# Mutating a nanobody against a DprA winged helix protein

The target is a DprA winged helix domain-containing protein from Rhizobiaceae.

Target sequence: MDRFAETEIALLERLRSLKASPDMSINLLDIHAPLDAAGFSTDEVTAVLNALEQDKIAAFIPGRRLLILKELPEA

Starting nanobody (both chains are numbered sequentially): QVQLQESGGGLVQAGGSLRLSCKASGITSDIFLTTWYRQAPGKERELVALINDEGDTMTVDSVKGRFTISRDNVQNTVYLEMNNLKPEDTAVYYCNAELYDGRTHYWGQGTQVTVSS

Co-folded model of the target and the binder:
């Protein structure tokens, strides 16, 4: 499993723990800080977040927040 | 505890302009984020623009330079000014309000925008 896939699994688990659902916005610090403590750098997590935005699952919005647009992929 | 009413939709020729309104009533002081979405028949709902409680705004690339979002705090109304409209802008436009808890949100009923060529 490559590093991007490992980071994606960790990110999705964090979002599920936050109970992320469509039309909810989330402070990016609530995403980055726990994942950094788990060994996933800000750059690694941002790469996965960018992929979610490209797929229209989430969007970066003002105030350092992430807006959830669609149900998260299932495990 | 919040009700949203969209208005201002209609039929317009390509190149024309419309201004949509999203009027909020009820306990409107709790609104953190107001967002415009649109949905064309047979397509998924897509984000268009948003404005937060501090007045920061964002519009998606496909409408940047043509659409402007703004807010009138006296009337509790968020506006979407749409200029240089194109047939691909045809959709039902919905507003959404997210409260400060980050989870509670309300939807309007939608307003139809139809752009003819």
């Amino acid at each position: 499993m490559d590093r991007f896939a490992e980071t994606e699994i960790a990110l999705l688990e964090r979002l599920r723990s936050l109970k992320a659902s469509p039309d909810m916005s989330i402070n990016l610090l609530d995403i980055h800080a726990p994942l950094d403590a788990a060994g996933f750098s800000t750059d690694e997590v941002t790469a996965v977040l960018n992929a979610l935005e490209q797929d229209k699952i989430a969007a970066f919005i003002p105030g350092r927040r992430l807006l959830i647009l669609k149900e998260l992929p299932e495990a | 505890q919040v009700q949203l009413q969209e208005s201002g939709g209609g039929l317009v020729q390509a190149g024309g302009s419309l201004r949509l309104s999203c009027k909020a009533s009820g306990i409107t002081s709790d609104i953190f984020l107001t967002t415009w979405y649109r949905q064309a028949p047979g397509k998924e709902r897509e984000l268009v623009a948003l404005i937060n409680d501090e007045g920061d705004t964002m519009t998606v690339d496909s409408v940047k330079g043509r659409f402007t979002i703004s807010r009138d705090n006296v009337q509790n109304t968020v506006y979407l000014e749409m200029n240089n409209l194109k047939p691909e802008d045809t959709a039902v436009y919905y507003c959404n309000a997210e409260l400060y808890d980050g989870r509670t949100h309300y939807w309007g009923q939608g307003t139809q925008v139809t752009v003819s060529s």

All structures and mutation effects described here are computed predictions, not measurements.

## N52F and G102F

What happens when the nanobody takes two phenylalanines, N52F in CDR2 and G102F in CDR3?

Predicted affinity falls sharply. N52 originally grazes target P62, and G102 lies lightly against target M24 and S25. The mutant cannot be placed reliably on the target. Large rings may not fit at these spots, though the effects of the two mutations cannot be separated. The starting design remains the template, the best design so far.

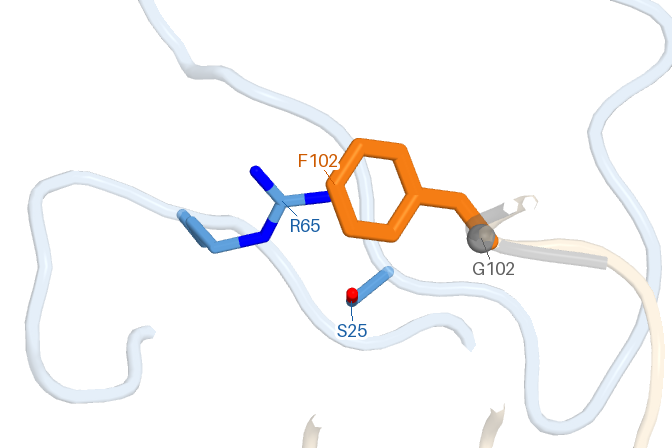
G102F overlaid on the template's pose near target S25 and R65, with the old residue gray, the new one orange and the target's residues blue. Only one of the repeated predictions is pictured each time, with dashes for its possible hydrogen bonds; some don't hold up in repeat predictions, and the text doesn't count them.

## L50I

How does the conservative CDR2 mutation L50I fare?

It is disfavored by the calculation. L50 rests against I61 on a target strand, whereas the isoleucine mutant has no dependable binding geometry. The two side chains match in size and are both hydrophobic, so shape probably matters here: isoleucine branches closer to the backbone.

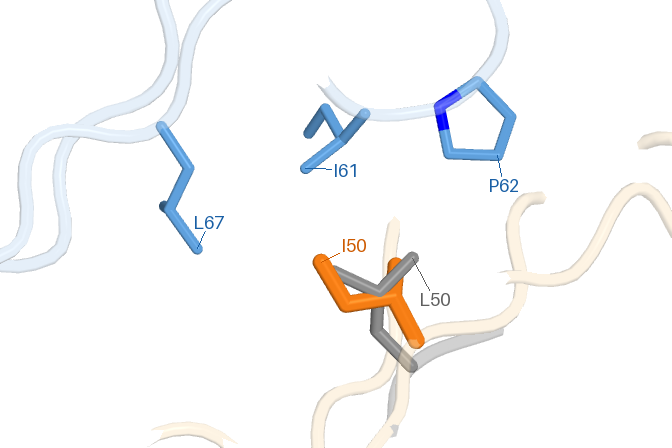
L50I beside target I61, P62 and L67.

## F32K and R103D

What comes of pairing F32K in CDR1 with R103D in CDR3?

Computed binding goes far down. In the template, F32 leans on target R65, while R103 lies against target M24 and hydrogen-bonds to the backbone of L18 and K19. The mutant's placement is uncertain, but either mutation could hurt: lysine may repel the target's arginine, and aspartate cannot donate hydrogen bonds to backbone carbonyls.

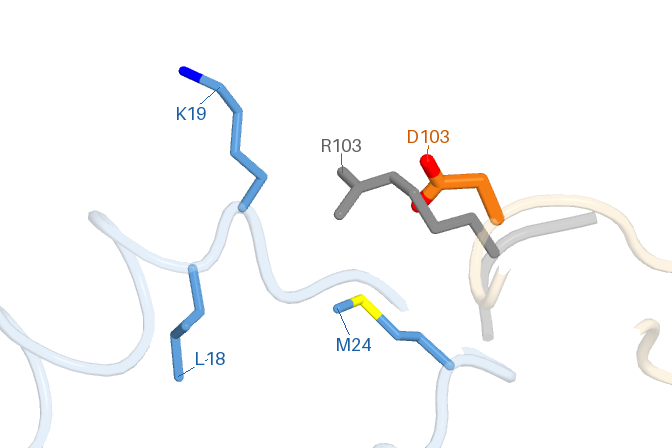
R103D overlaid on the template's pose, with target L18, K19 and M24.

## D56L and E98S

What if two acidic residues are replaced, through D56L in CDR2 and E98S in CDR3?

The calculation strongly disfavors the pair. D56 sits against target P62. E98 contacts target M24 and S25, hydrogen-bonding to the serine's side chain and backbone. S98 may be too short to do the same, but without a trustworthy model of the mutant, the cause stays open.

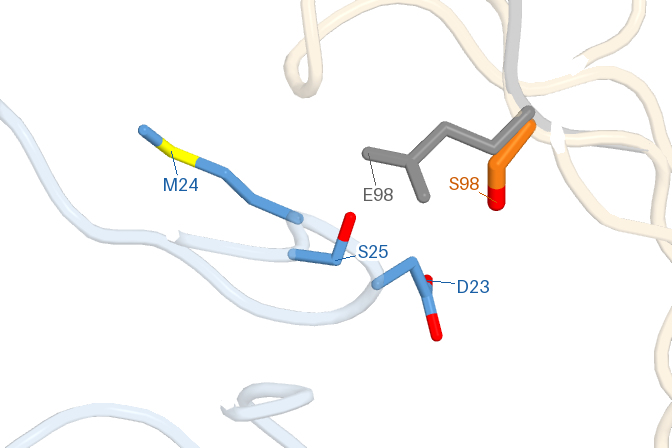
E98S overlaid on the template's pose, with target D23, M24 and S25.

## E98Q

Does it matter if E98Q turns that glutamate into its amide?

Yes, predicted affinity rises. Q98 still hydrogen-bonds to target S25, but trades the contacts with M24 and the S25 backbone for a hydrogen bond to the backbone of target D23. The backbone of nanobody Y100 also gains a hydrogen bond to target R65. Glutamine keeps glutamate's reach, adds a donor and removes a negative charge near the acidic D23, any of which may help. This mutant becomes the template.

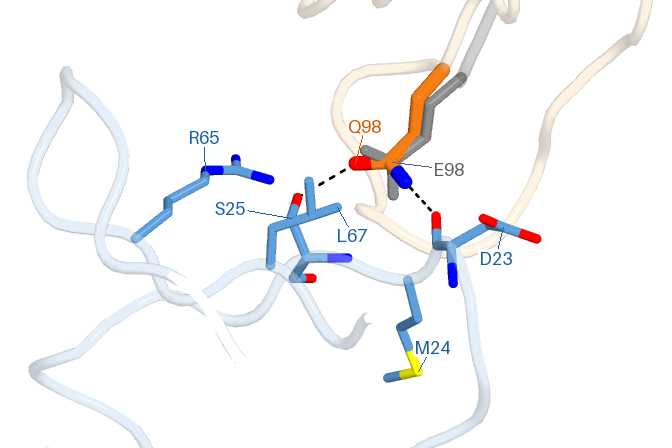
E98Q among target D23, M24, S25, R65 and L67.

## Q98S

What does a smaller polar residue, Q98S, do in the same place?

Computed binding goes down. The side chain loses glutamine's hydrogen bonds to target S25 and the D23 backbone, and only brushes D23. Polarity alone seems insufficient without the length to reach this strand.

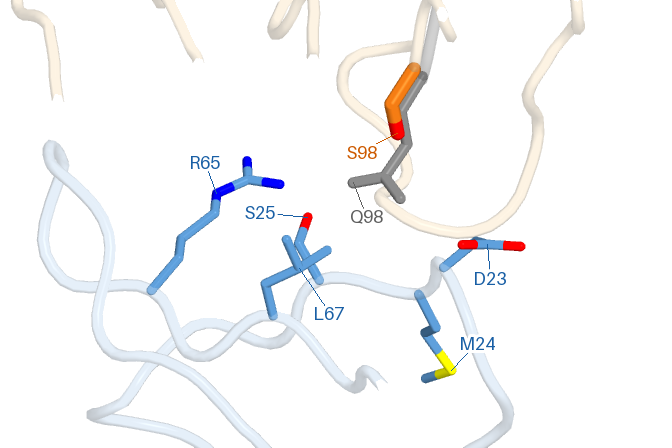
Q98S with target D23, M24, S25, R65 and L67.

## R103P

How does the design respond to a proline in CDR3, R103P?

Predicted affinity falls steeply. The template's R103 hydrogen-bonds to the backbone of target L18, in a helix, and lies along M24. No reliable complex emerges for the mutant. Proline has neither the reach nor the donors of arginine, and its ring may also distort the loop.

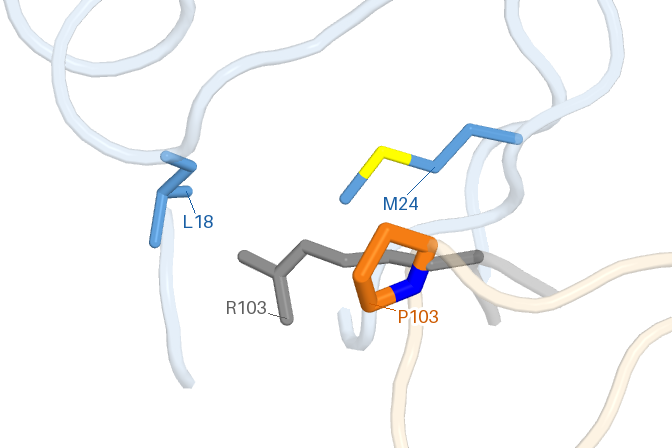
R103P near target L18 and M24.

## G102S

What is the effect of adding a small side chain next door, with G102S?

The mutation is heavily disfavored by the calculation. In this template, the backbone of G102 hydrogen-bonds to the backbone of target S25. Where the mutant would sit is unclear. Glycine may allow a close approach or a loop conformation that even serine cannot match.

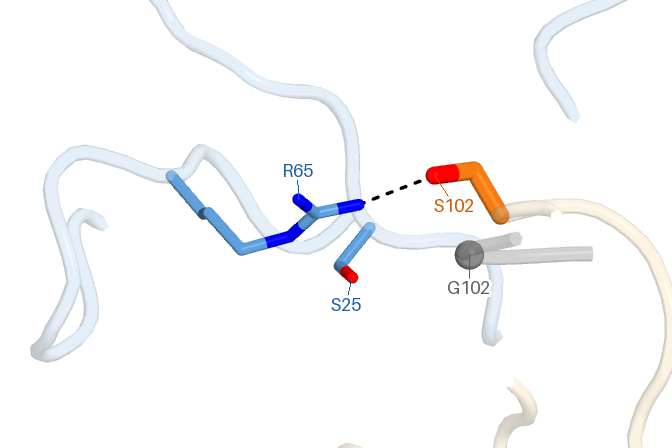
G102S near target S25 and R65.

## Q98I

What happens when Q98I makes position 98 hydrophobic?

Computed binding goes down a long way. Isoleucine has no side-chain group to replace glutamine's hydrogen bonds to target D23 and S25, and the mutant finds no convincing fit. The likely problem is a branched, nonpolar residue facing polar partners.

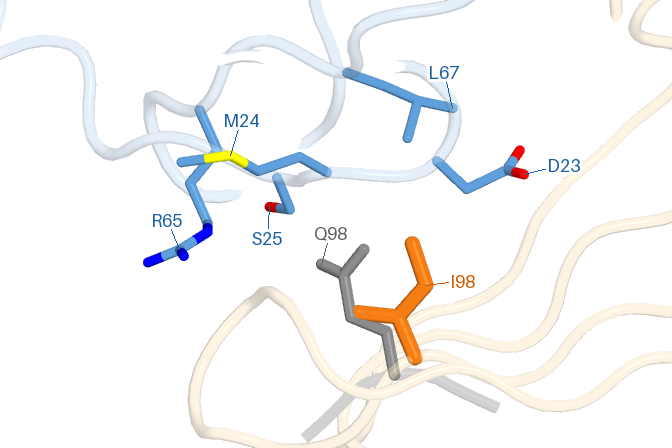
Q98I with target D23, M24, S25, R65 and L67.

## L50S and R103M

How do L50S and R103M perform together?

Predicted affinity falls greatly. The template's L50 covers target I61 and P62, a nonpolar patch that serine would probably leave exposed. Methionine might still lie against target M24, but cannot supply arginine's hydrogen bond to the L18 backbone. Both explanations are tentative, since the mutations come together and the modelled complex is unreliable.

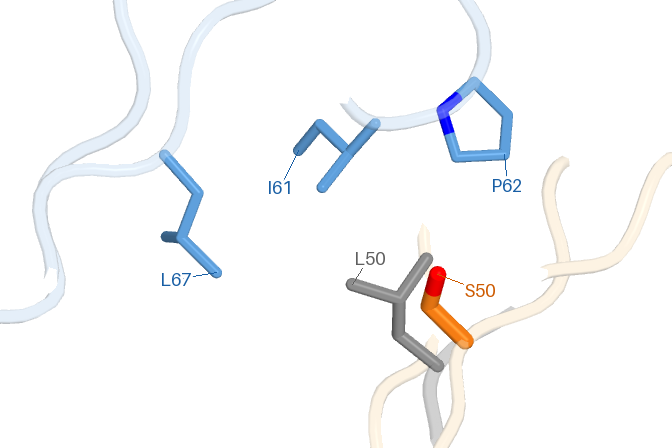
L50S beside target I61, P62 and L67.

## L33I and G102F

What about L33I in CDR1 combined with G102F?

The calculation disfavors this mutant by a wide margin. In the template, L33 presses against target I61 and G102 pairs with the backbone of target S25. The mutant's own contacts cannot be established. Every mutant that replaces G102 fares much worse, which casts suspicion on G102F, although L33I may contribute.

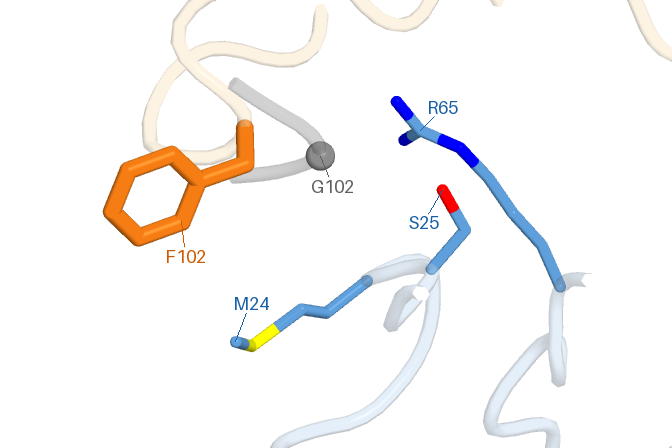
G102F overlaid on the template's pose, with target M24, S25 and R65.

## F32L

What follows when F32L swaps an aromatic ring for an aliphatic side chain?

Computed binding goes up. Leucine rests against target R65 as phenylalanine does, while the backbone of nanobody Y100 loses its hydrogen bond to that arginine. These contacts do not explain the gain, though a smaller side chain may fit more easily. F32L joins E98Q in the template.

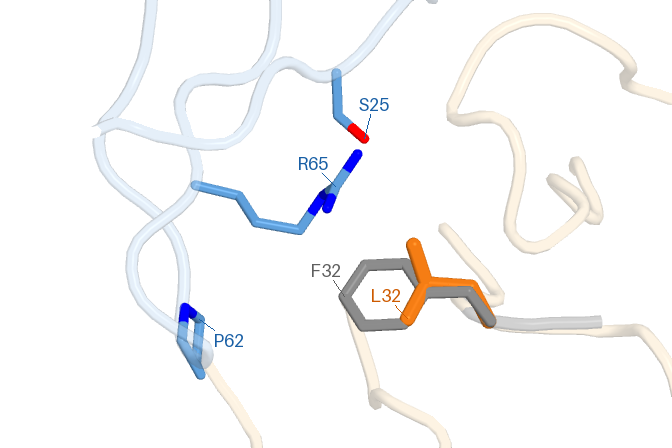
F32L near target S25, P62 and R65.

## L32E

How does a negative charge, L32E, fare opposite target R65?

Predicted affinity falls. Glutamate keeps the contact with R65 and adds a salt bridge, so the contacts alone would suggest the opposite. The cost of stripping water from the carboxylate may exceed what the ion pair returns.

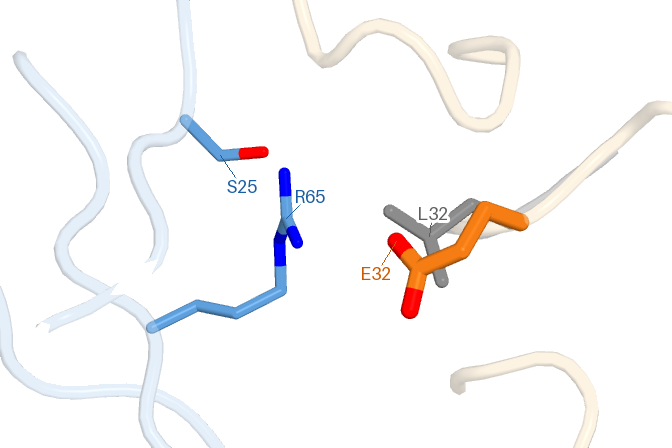
L32E near target S25 and R65.

## H105K

What does a lysine do toward the end of CDR3, as H105K?

It is disfavored by the calculation. H105 only skims target P22 and D23, whereas lysine lies against D23 and hydrogen-bonds to the P22 backbone. Again, the added contacts fail to account for the result. Confining a flexible, charged side chain may carry a penalty.

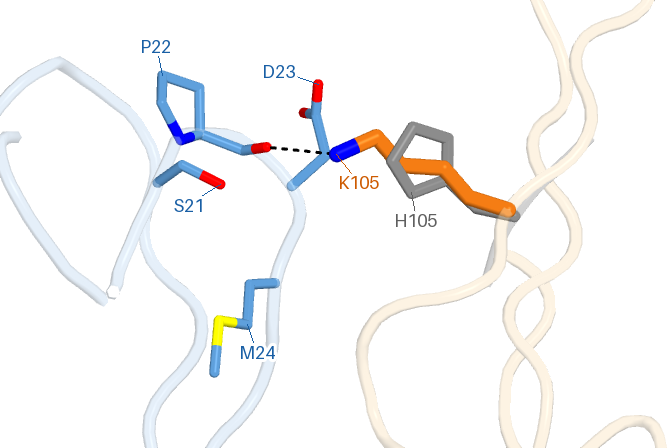
H105K alongside target S21, P22, D23 and M24.

## L32M and H105N

What happens when both positions change at once, to L32M and H105N?

Predicted affinity rises substantially. M32 keeps leucine's contact with target R65, and N105 replaces histidine's glancing touch with a hydrogen bond to the backbone of target D23. Meanwhile, D23 loses its hydrogen bond with nanobody Y37 and its salt bridge with nanobody R45.

A compact, neutral amide may suit the target backbone, and flexible methionine may mold itself to the arginine, but neither mutation is tested alone. Both enter the template alongside E98Q.

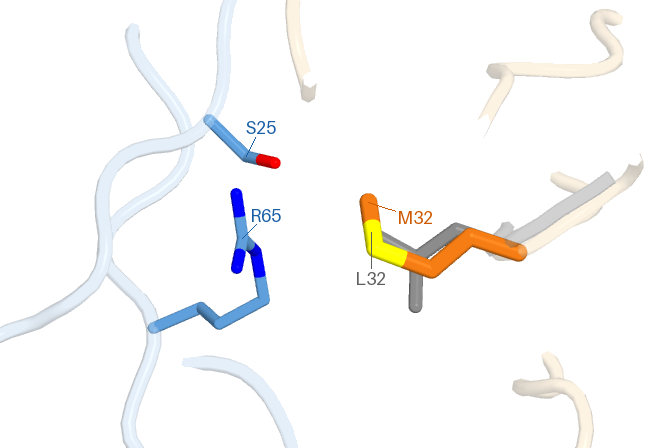
L32M near target S25 and R65.

## M32F and R103K

What results from restoring phenylalanine with M32F while making the charge-preserving mutation R103K?

Computed binding goes down. F32 still meets target R65. K103 stays against target M24 but lacks arginine's hydrogen bond to the L18 backbone, and nanobody L47 loses touch with target L67.

Other contacts appear: nanobody R45 forms a salt bridge with target D23, nanobody N52 hydrogen-bonds to the backbone of target P62, and the nanobody's Y100 backbone bonds to target R65. These apparently do not compensate, and either mutation could be responsible.

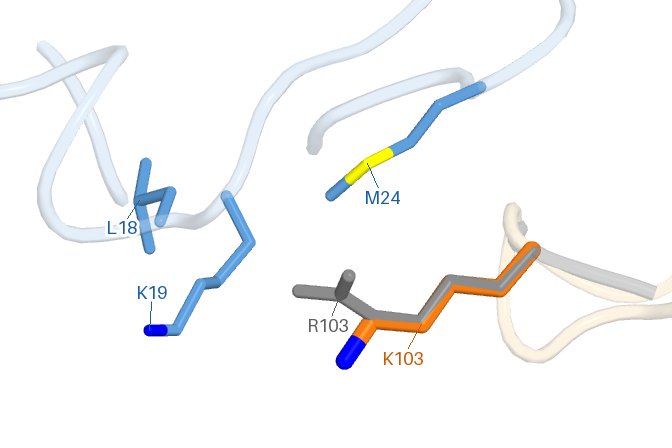
R103K near target L18, K19 and M24.

## Q98V

How does the template respond to a small branched residue, Q98V?

The calculation strongly disfavors it. Valine makes only faint contact with target D23 and S25, without glutamine's hydrogen bonds. Nanobody N105 also loses its bond to the D23 backbone, and nanobody L47 parts from target L67. In exchange, the nanobody gains a salt bridge from R45 to target D23 and a contact from M58 to target I61. Such scattered changes suggest that Q98 helps align the wider interface.

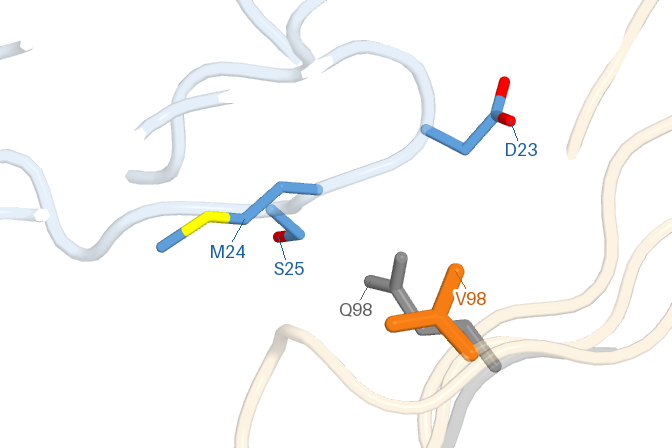
Q98V with target D23, M24 and S25.

## L50Y

What does a larger, aromatic side chain do in CDR2, as L50Y?

Computed binding goes down sharply. Tyrosine lies against target I61 and P62 just as leucine does, but nanobody L47 loses target L67 and nanobody M58 loses target P62. The ring probably props the surfaces apart at its neighbors' expense. The template keeps L50.

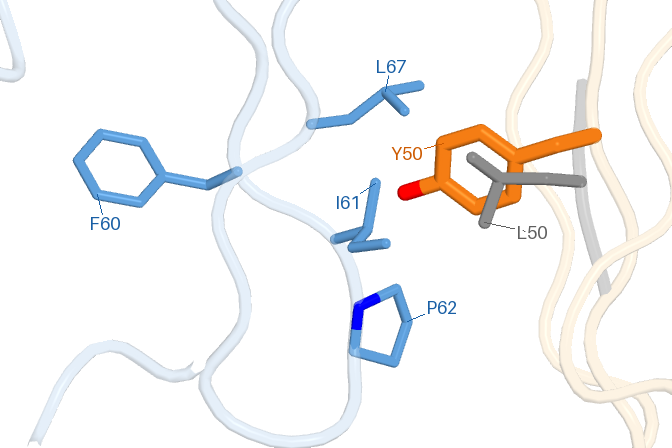
L50Y beside target F60, I61, P62 and L67.

## The design with F32M, E98Q and H105N

The best design overall carries F32M, E98Q and H105N. Its predicted affinity is far above that of the starting nanobody, and its interface is modelled with confidence.

Final sequence: QVQLQESGGGLVQAGGSLRLSCKASGITSDIMLTTWYRQAPGKERELVALINDEGDTMTVDSVKGRFTISRDNVQNTVYLEMNNLKPEDTAVYYCNAQLYDGRTNYWGQGTQVTVSS

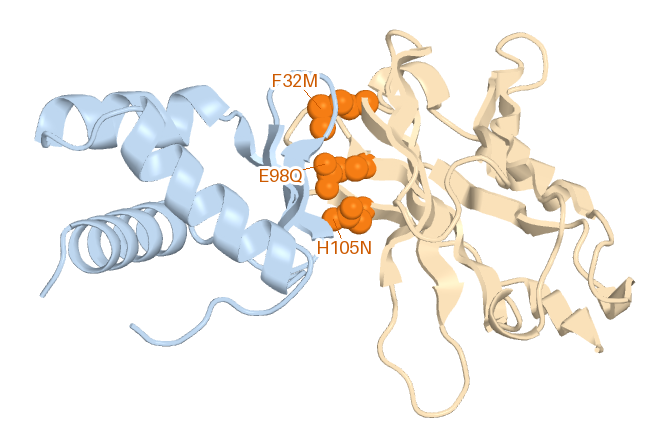
The whole final complex, with the target pale blue, the nanobody pale orange and the side chains changed by F32M, E98Q and H105N as orange spheres.

## What does this target want from a binder?

Along the target strand from D23 to S25, the predictions favor neutral hydrogen-bonding partners in CDR3. Glutamine at 98 outperforms the charged, shorter and nonpolar alternatives tried. Glycine at 102 pairs backbone to backbone, and arginine at 103 reaches across target M24 to the backbone of L18. Asparagine at 105 bonds to the D23 backbone and is favored together with methionine at 32. At that position, facing target R65, an uncharged aliphatic side chain appears to suit best.

On the target's nonpolar surface, the predictions favor a close match in shape. Nanobody L33 and L50 cover target I61, while nanobody L50, D56 and M58 surround target P62. Leucine at 50 is preferred to both isoleucine and tyrosine. The framework contributes too, with L47 against target L67 and L69, W107 against target D23, and E44 in a salt bridge with target K70.

The calculation argues against replacing G102 or R103, removing the amide at 98, or reshaping L50. It also cautions against adding a charge simply because an opposite one lies nearby: glutamate at 32 and lysine at 105 each gain a contact, yet both lower predicted affinity.